# Mutations at a minibinder's interface with holo-[acyl-carrier-protein] synthase

## The starting design

The starting design was a three-helix minibinder of 67 residues, directed at holo-[acyl-carrier-protein] synthase from Bacteroidota. Every structure and binding outcome described here was computed, and none was measured.

Target: MIIGIGCDIVDHKISESLEWDSKPHTINRILSDEEMMLYDSHKTLNFIAGRFAAKEAILKCLGTGMQDGISLRQIQILKSEDGNPIVQLMGQAKQISDNMGVDAWHLSISHCASYSIAFAIAEKK

Starting binder: GFSSEAFSPEEFEEAREILREIIEKRGLSIEELLEAVQKRKYQAKENGNEALYELYADLAEFLEEQR

The binder lay across the target's strands. Its I18, L19 and I22, in helix 1, covered a nonpolar patch comprising target I5, I117, F119 and I121. Helix 2 ran along target M1, I2 and I5, while helix 3 reached target C7, K60 and F119. Each mutant carried one new mutation in the binder and was compared with the template, meaning the best design up to that point.

## Helix 2 and the nonpolar core

R40M replaced a helix 2 arginine that hydrogen-bonded to the backbone of target K60 and C61. Predicted binding was essentially unchanged, and the template was retained. Methionine packed against target I5 and K60, and binder E14 came to rest on target Y115. The added packing may have offset the lost hydrogen bonds.

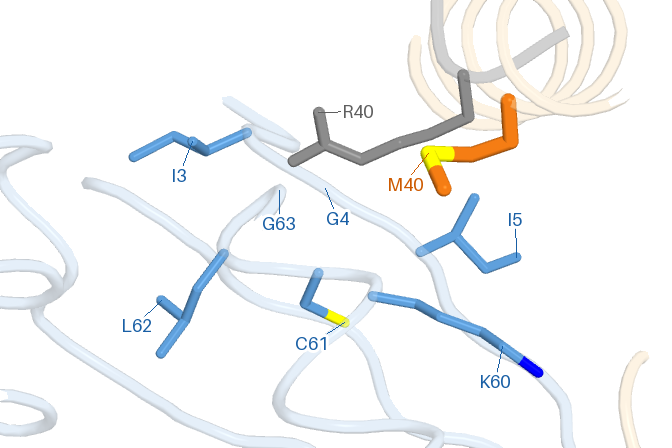
R40M near target I5, K60 and C61, with the old side chain in gray, the new one in orange and target residues in blue. Here and below, any dashes link polar atoms that lie close in one sampled model; only those that persist from model to model count as bonds in the text.

A36G removed the methyl group with which this helix 2 position touched target I2. The mutant was predicted to bind worse and was set aside. Its placement on the target was uncertain. Glycine offers no side chain for packing and tends to destabilize helices, and either effect could have contributed.

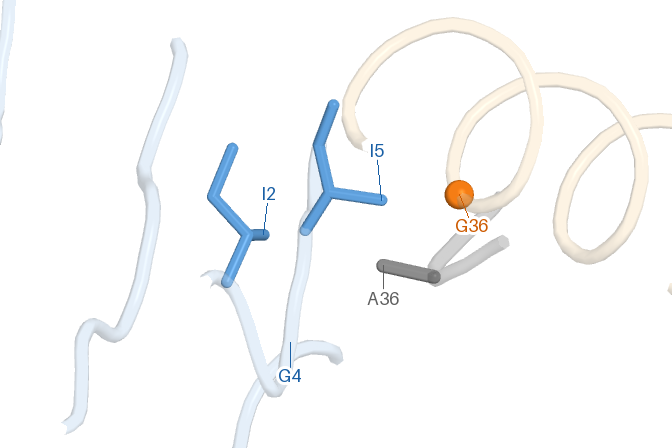
A36G beside target I2, G4 and I5.

L19F put an aromatic ring in place of a helix 1 leucine lying against target I5 and F119. There was no clear predicted gain or loss, so leucine stayed. The ring kept both partners. Binder R40 picked up packing on target I5, while binder F2 left target L18, W20 and F52, suggesting a small rearrangement with no net benefit.

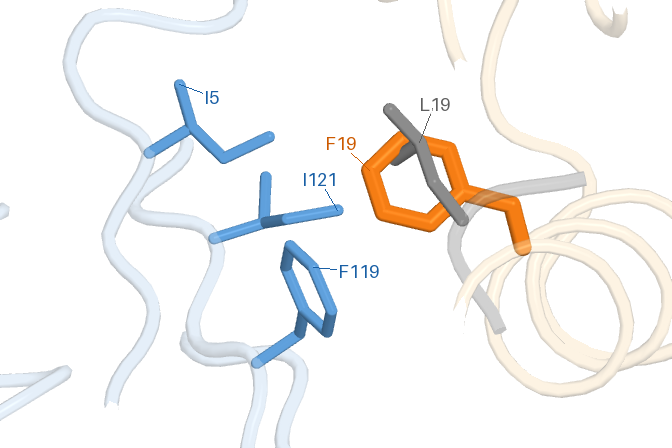
L19F with target I5, F119 and I121.

L28F enlarged a residue in the loop between helices 1 and 2 that nestled among target I2, H106 and I121. The modelled interface deteriorated, and the mutation was dropped. No reliable binding position emerged. A rigid ring may have fitted poorly into the space that leucine occupied.

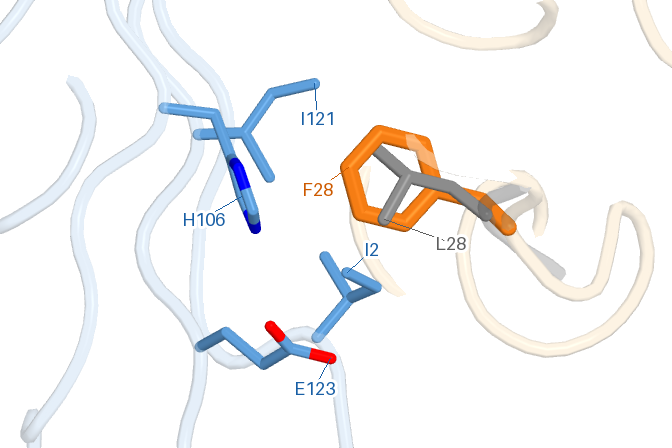
L28F, laid onto the template's pose, among target I2, H106, I121 and E123.

V37W exchanged a small helix 2 side chain resting on target I5 for tryptophan. The result was a predicted loss, and valine was kept. The mutant could not be docked with confidence, plausibly because the bulky indole held the helix away from the strand.

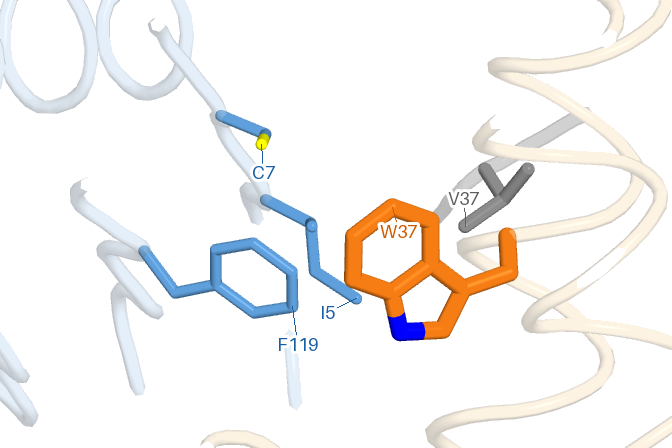
V37W near target I5, C7 and F119.

L33Y altered the helix 2 leucine that bridged target I2 and I121. This mutant was predicted to bind much worse and was discarded. Its contacts could not be established, but tyrosine probably brought too much bulk, along with a hydroxyl group ill suited to a site between isoleucines.

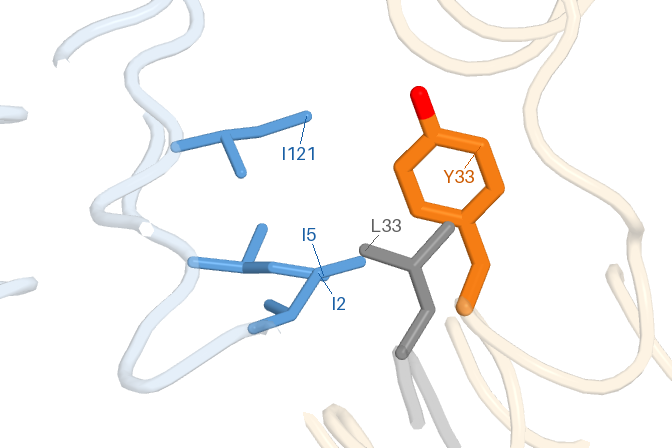
L33Y with target I2, I5 and I121.

## The loops and the polar contacts of helix 2

F2P changed a residue in the binder's N-terminal loop that touched target L18, W20 and F52. The modelled interface held level, leaving the template in place. Proline still met target W20 and F52, though not L18, so the aromatic ring appeared dispensable.

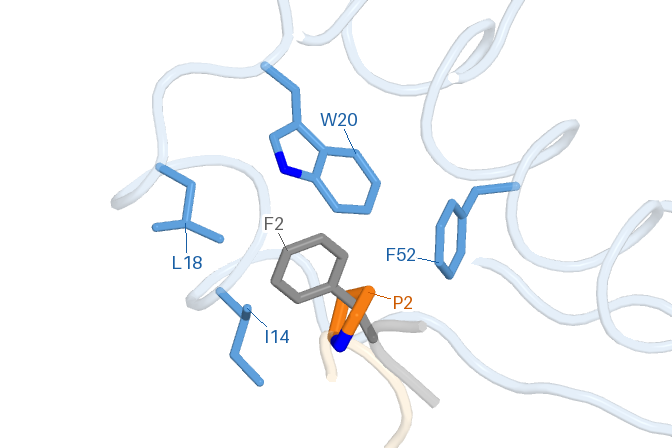
F2P near target L18, W20 and F52.

L28R introduced a charge where leucine packed on target I2, H106 and I121. A large predicted loss followed, and the mutation was rejected. The complex had no dependable geometry. Together with L28F, this suggested that the site favored a moderately sized aliphatic group, with a partly buried charge being especially costly.

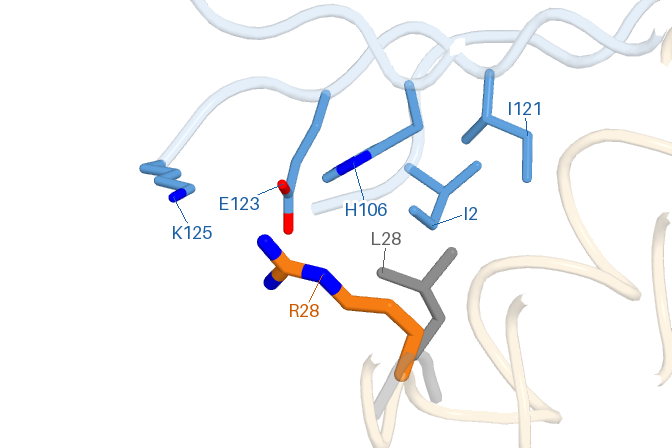
L28R, superimposed on the template's pose, with target I2, H106, I121 and E123.

R40L substituted a branched hydrocarbon for the arginine bonded to the backbone of target K60 and C61. The mutant was predicted to bind worse and was not kept. Its orientation was unresolved. Like methionine, leucine cannot replace those hydrogen bonds, and being less flexible it may also have been unable to compensate through packing.

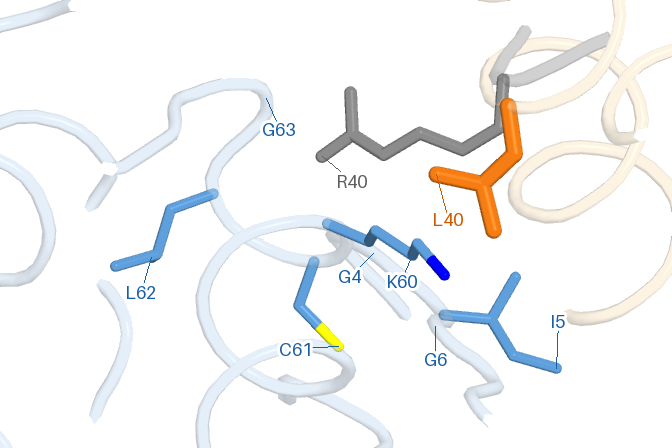
R40L, overlaid on the template's pose, near target I5, K60 and C61.

R40Q placed a shorter, neutral amide at the same site, again removing the arginine that engaged the backbone of target K60 and C61. The modelled interface improved greatly, and this mutant became the template. Glutamine hydrogen-bonded to the backbone of target I5 and K60 and packed on I5. An amide can both donate and accept hydrogen bonds, which probably let it link the target's strand and helix as methionine and leucine could not. Elsewhere, binder G1 formed a backbone hydrogen bond to target D8, binder E14 met target Y115 and binder Y56 packed on target C7, while binder F2 lost target L18.

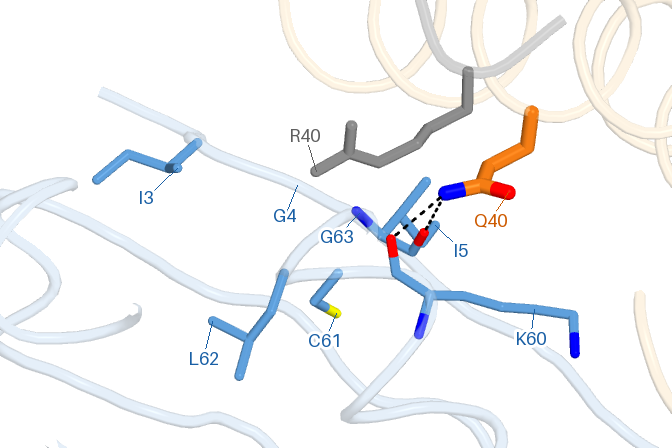
R40Q with target G4, I5, K60 and C61.

E32I replaced a helix 2 glutamate that lay against target M1 and I2 and hydrogen-bonded to the I2 backbone. Predicted binding fell sharply, so the R40Q template stood. No trustworthy pose was obtained. Isoleucine cannot satisfy an exposed backbone group, and the glutamate's hydrogen bond had probably helped anchor this end of the helix.

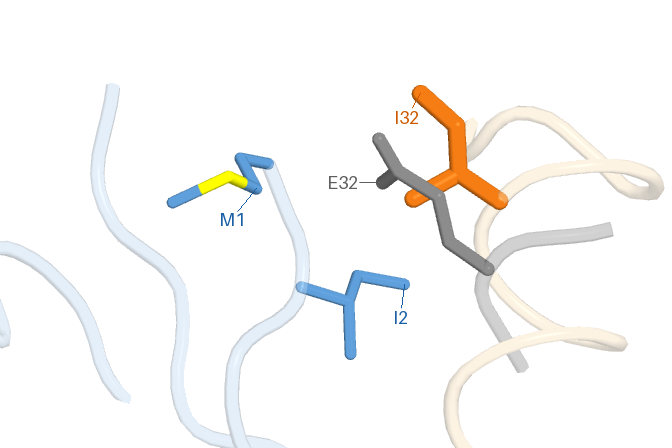
E32I beside target M1 and I2.

G1M added a side chain to the binder's first residue, whose backbone hydrogen-bonded to target D8. The mutant was predicted to bind about as well as the template and was not adopted. Methionine only grazed target D8, while binder L55 gained contact with target I9. These small changes may have cancelled out.

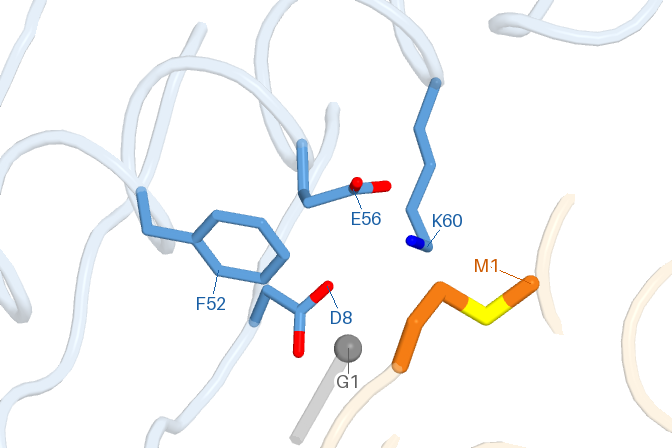
G1M near target D8, F52, E56 and K60.

## Helices 1 and 3 across the strands

L19I moved the branch point of a side chain that, in this template, packed on target F119. The modelled interface deteriorated markedly, and leucine was retained. Isoleucine still touched target F119, and binder L33 gained contact with target I121. However, binder E14, I22 and V37 lost their packing on target Y115, F119 and I5, respectively. The altered shape seemed to disturb the seating of neighboring residues.

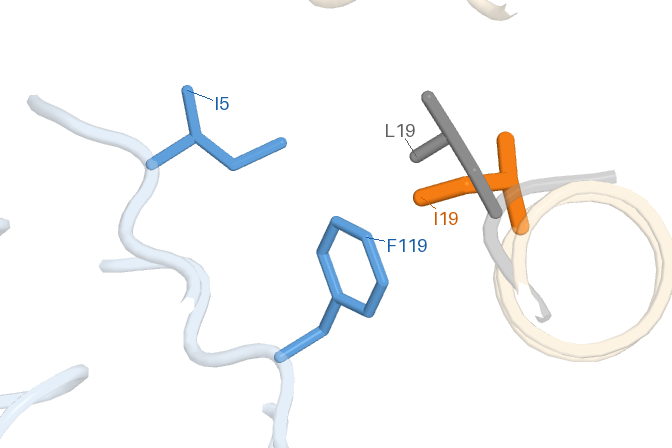
L19I with target I5 and F119.

L52Y changed a helix 3 leucine that made only glancing contact with target C7 and K60. It produced a large predicted gain and joined R40Q in the template. Tyrosine packed on target D8 and hydrogen-bonded both to that residue and to the backbone of target I9. Its length and hydroxyl group probably allowed it to engage polar groups that leucine had left unused.

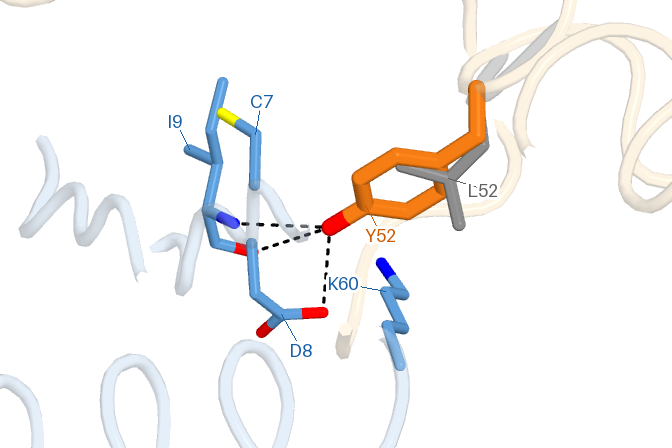
L52Y near target C7, D8, I9 and K60.

I22F enlarged a helix 1 residue seated on target S108, F119 and I121. The prediction showed little difference, and isoleucine remained. The ring kept those partners and added target H106. Binder F2 gained a backbone hydrogen bond with target D11 and packing on target L18, and binder E14 bonded to target S110. Binder A15 and A36, however, lost target F119 and G4, respectively, so contacts appeared to have been traded without net benefit.

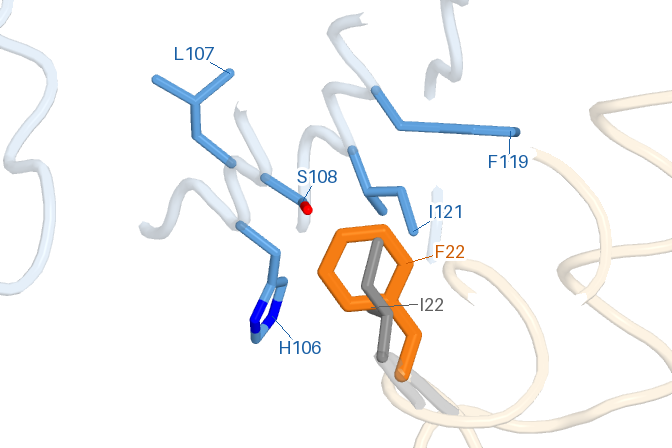
I22F with target H106, S108, F119 and I121.

## Surface and contact positions on helices 1 and 2

E31S shortened and neutralized a helix 2 residue that had no consistent contact with the target. Predicted binding stayed about the same, and the mutation was not carried forward. Serine made no stable contact either, as expected of a position outside the interface.

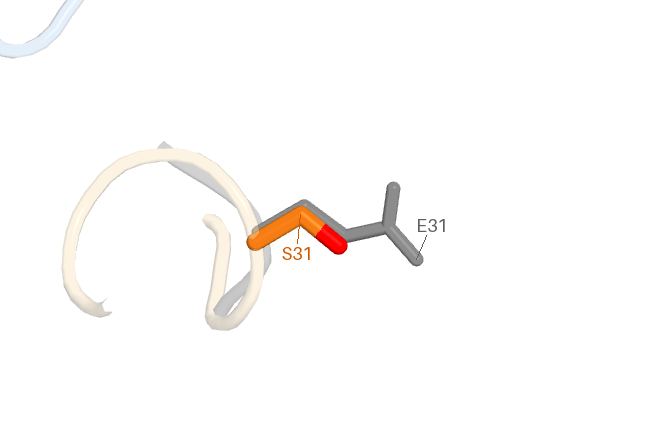
E31S, with no target residue close enough to be drawn.

E11Q removed the charge from a helix 1 glutamate that packed on target I9 and Y115. The mutant was predicted to bind better and became the new template. Glutamine retained only target Y115, while the backbone of binder G1 gained a hydrogen bond to target E56. A neutral amide may have been easier to accommodate beside nonpolar residues, although the contacts alone did not establish the cause.

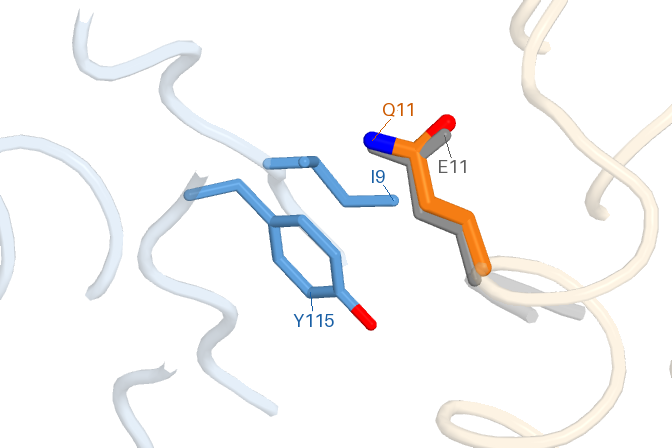
E11Q beside target I9 and Y115.

L19F was then tested on the template carrying R40Q, L52Y and E11Q, where leucine rested on target F119. This time the outcome was a large predicted loss, and the template was kept. The ring contacted target I5 and F119, and binder F2 packed on target I14, W20 and F52. Binder G1 lost its bond to target E56, binder I22 lost target F119, and binder A36 lost target G4. A ring tolerated in the starting design apparently conflicted with the way this template sat.

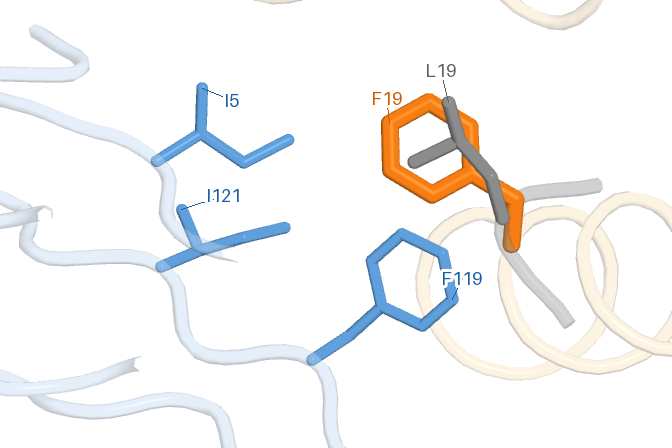
L19F in the updated template, with target I5, F119 and I121.

A36Q lengthened the helix 2 alanine, which now lay against target G4 and I5. The modelled interface neither improved nor deteriorated appreciably, so alanine stayed. Glutamine extended along target I2, I3, G4 and I5. Taken with A36G, this suggested that a side chain was useful here but that extra length added little.

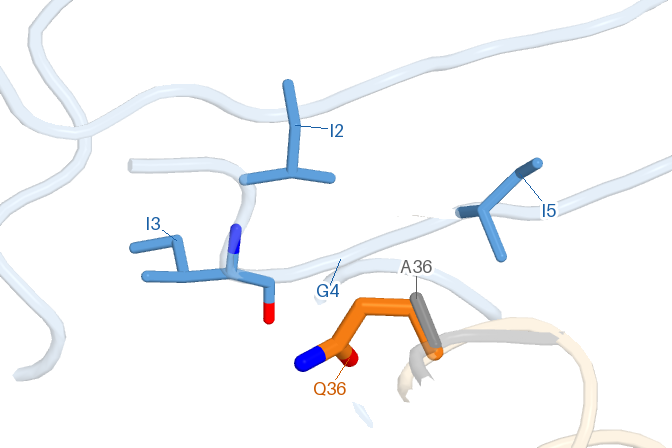
A36Q along target I2, I3, G4 and I5.

## What the target wants from a binder

The best design combined R40Q, L52Y and E11Q. It had a confidently modelled interface and was predicted to bind much better than the starting design.

Final binder: GFSSEAFSPEQFEEAREILREIIEKRGLSIEELLEAVQKQKYQAKENGNEAYYELYADLAEFLEEQR

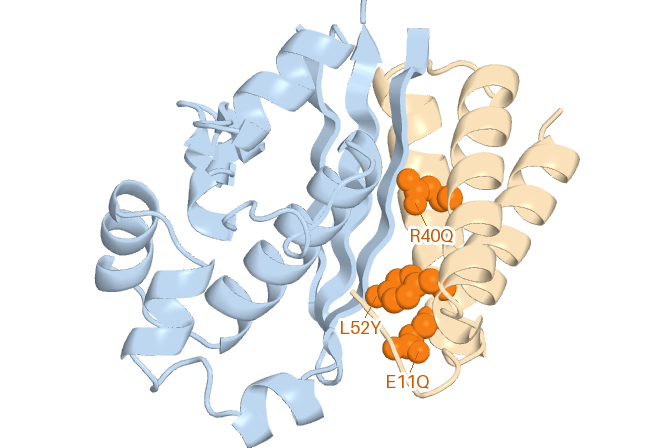
The final complex, with the target in pale blue, the binder in pale orange and side chains that differ from the start as orange spheres.

The predictions favored a closely fitted aliphatic core over target I2, I5, F119 and I121, supplied by binder L19, I22, L28, L33 and V37. Binder A15, I18 and L59 also covered target F119, although they were not varied. Position 36 did as well with alanine as with glutamine, and position 22 accepted phenylalanine without benefit.

Around that core, the predictions favored polar side chains able to reach the target's backbone: binder E32 at target I2, binder Q40 between target I5 and K60, and binder Y52 at target I9 and the neighboring D8. Neutral glutamine was preferred to glutamate at binder position 11, beside target Y115. The substitutions tried at binder positions 1, 2 and 31 mattered little.

The changes to avoid, according to the models, were aromatic bulk at binder positions 28, 33 and 37, arginine at 28, glycine at 36, isoleucine at 32 and leucine at 40. Position 19 was best left as leucine, since both isoleucine and phenylalanine brought large predicted losses in the improved templates.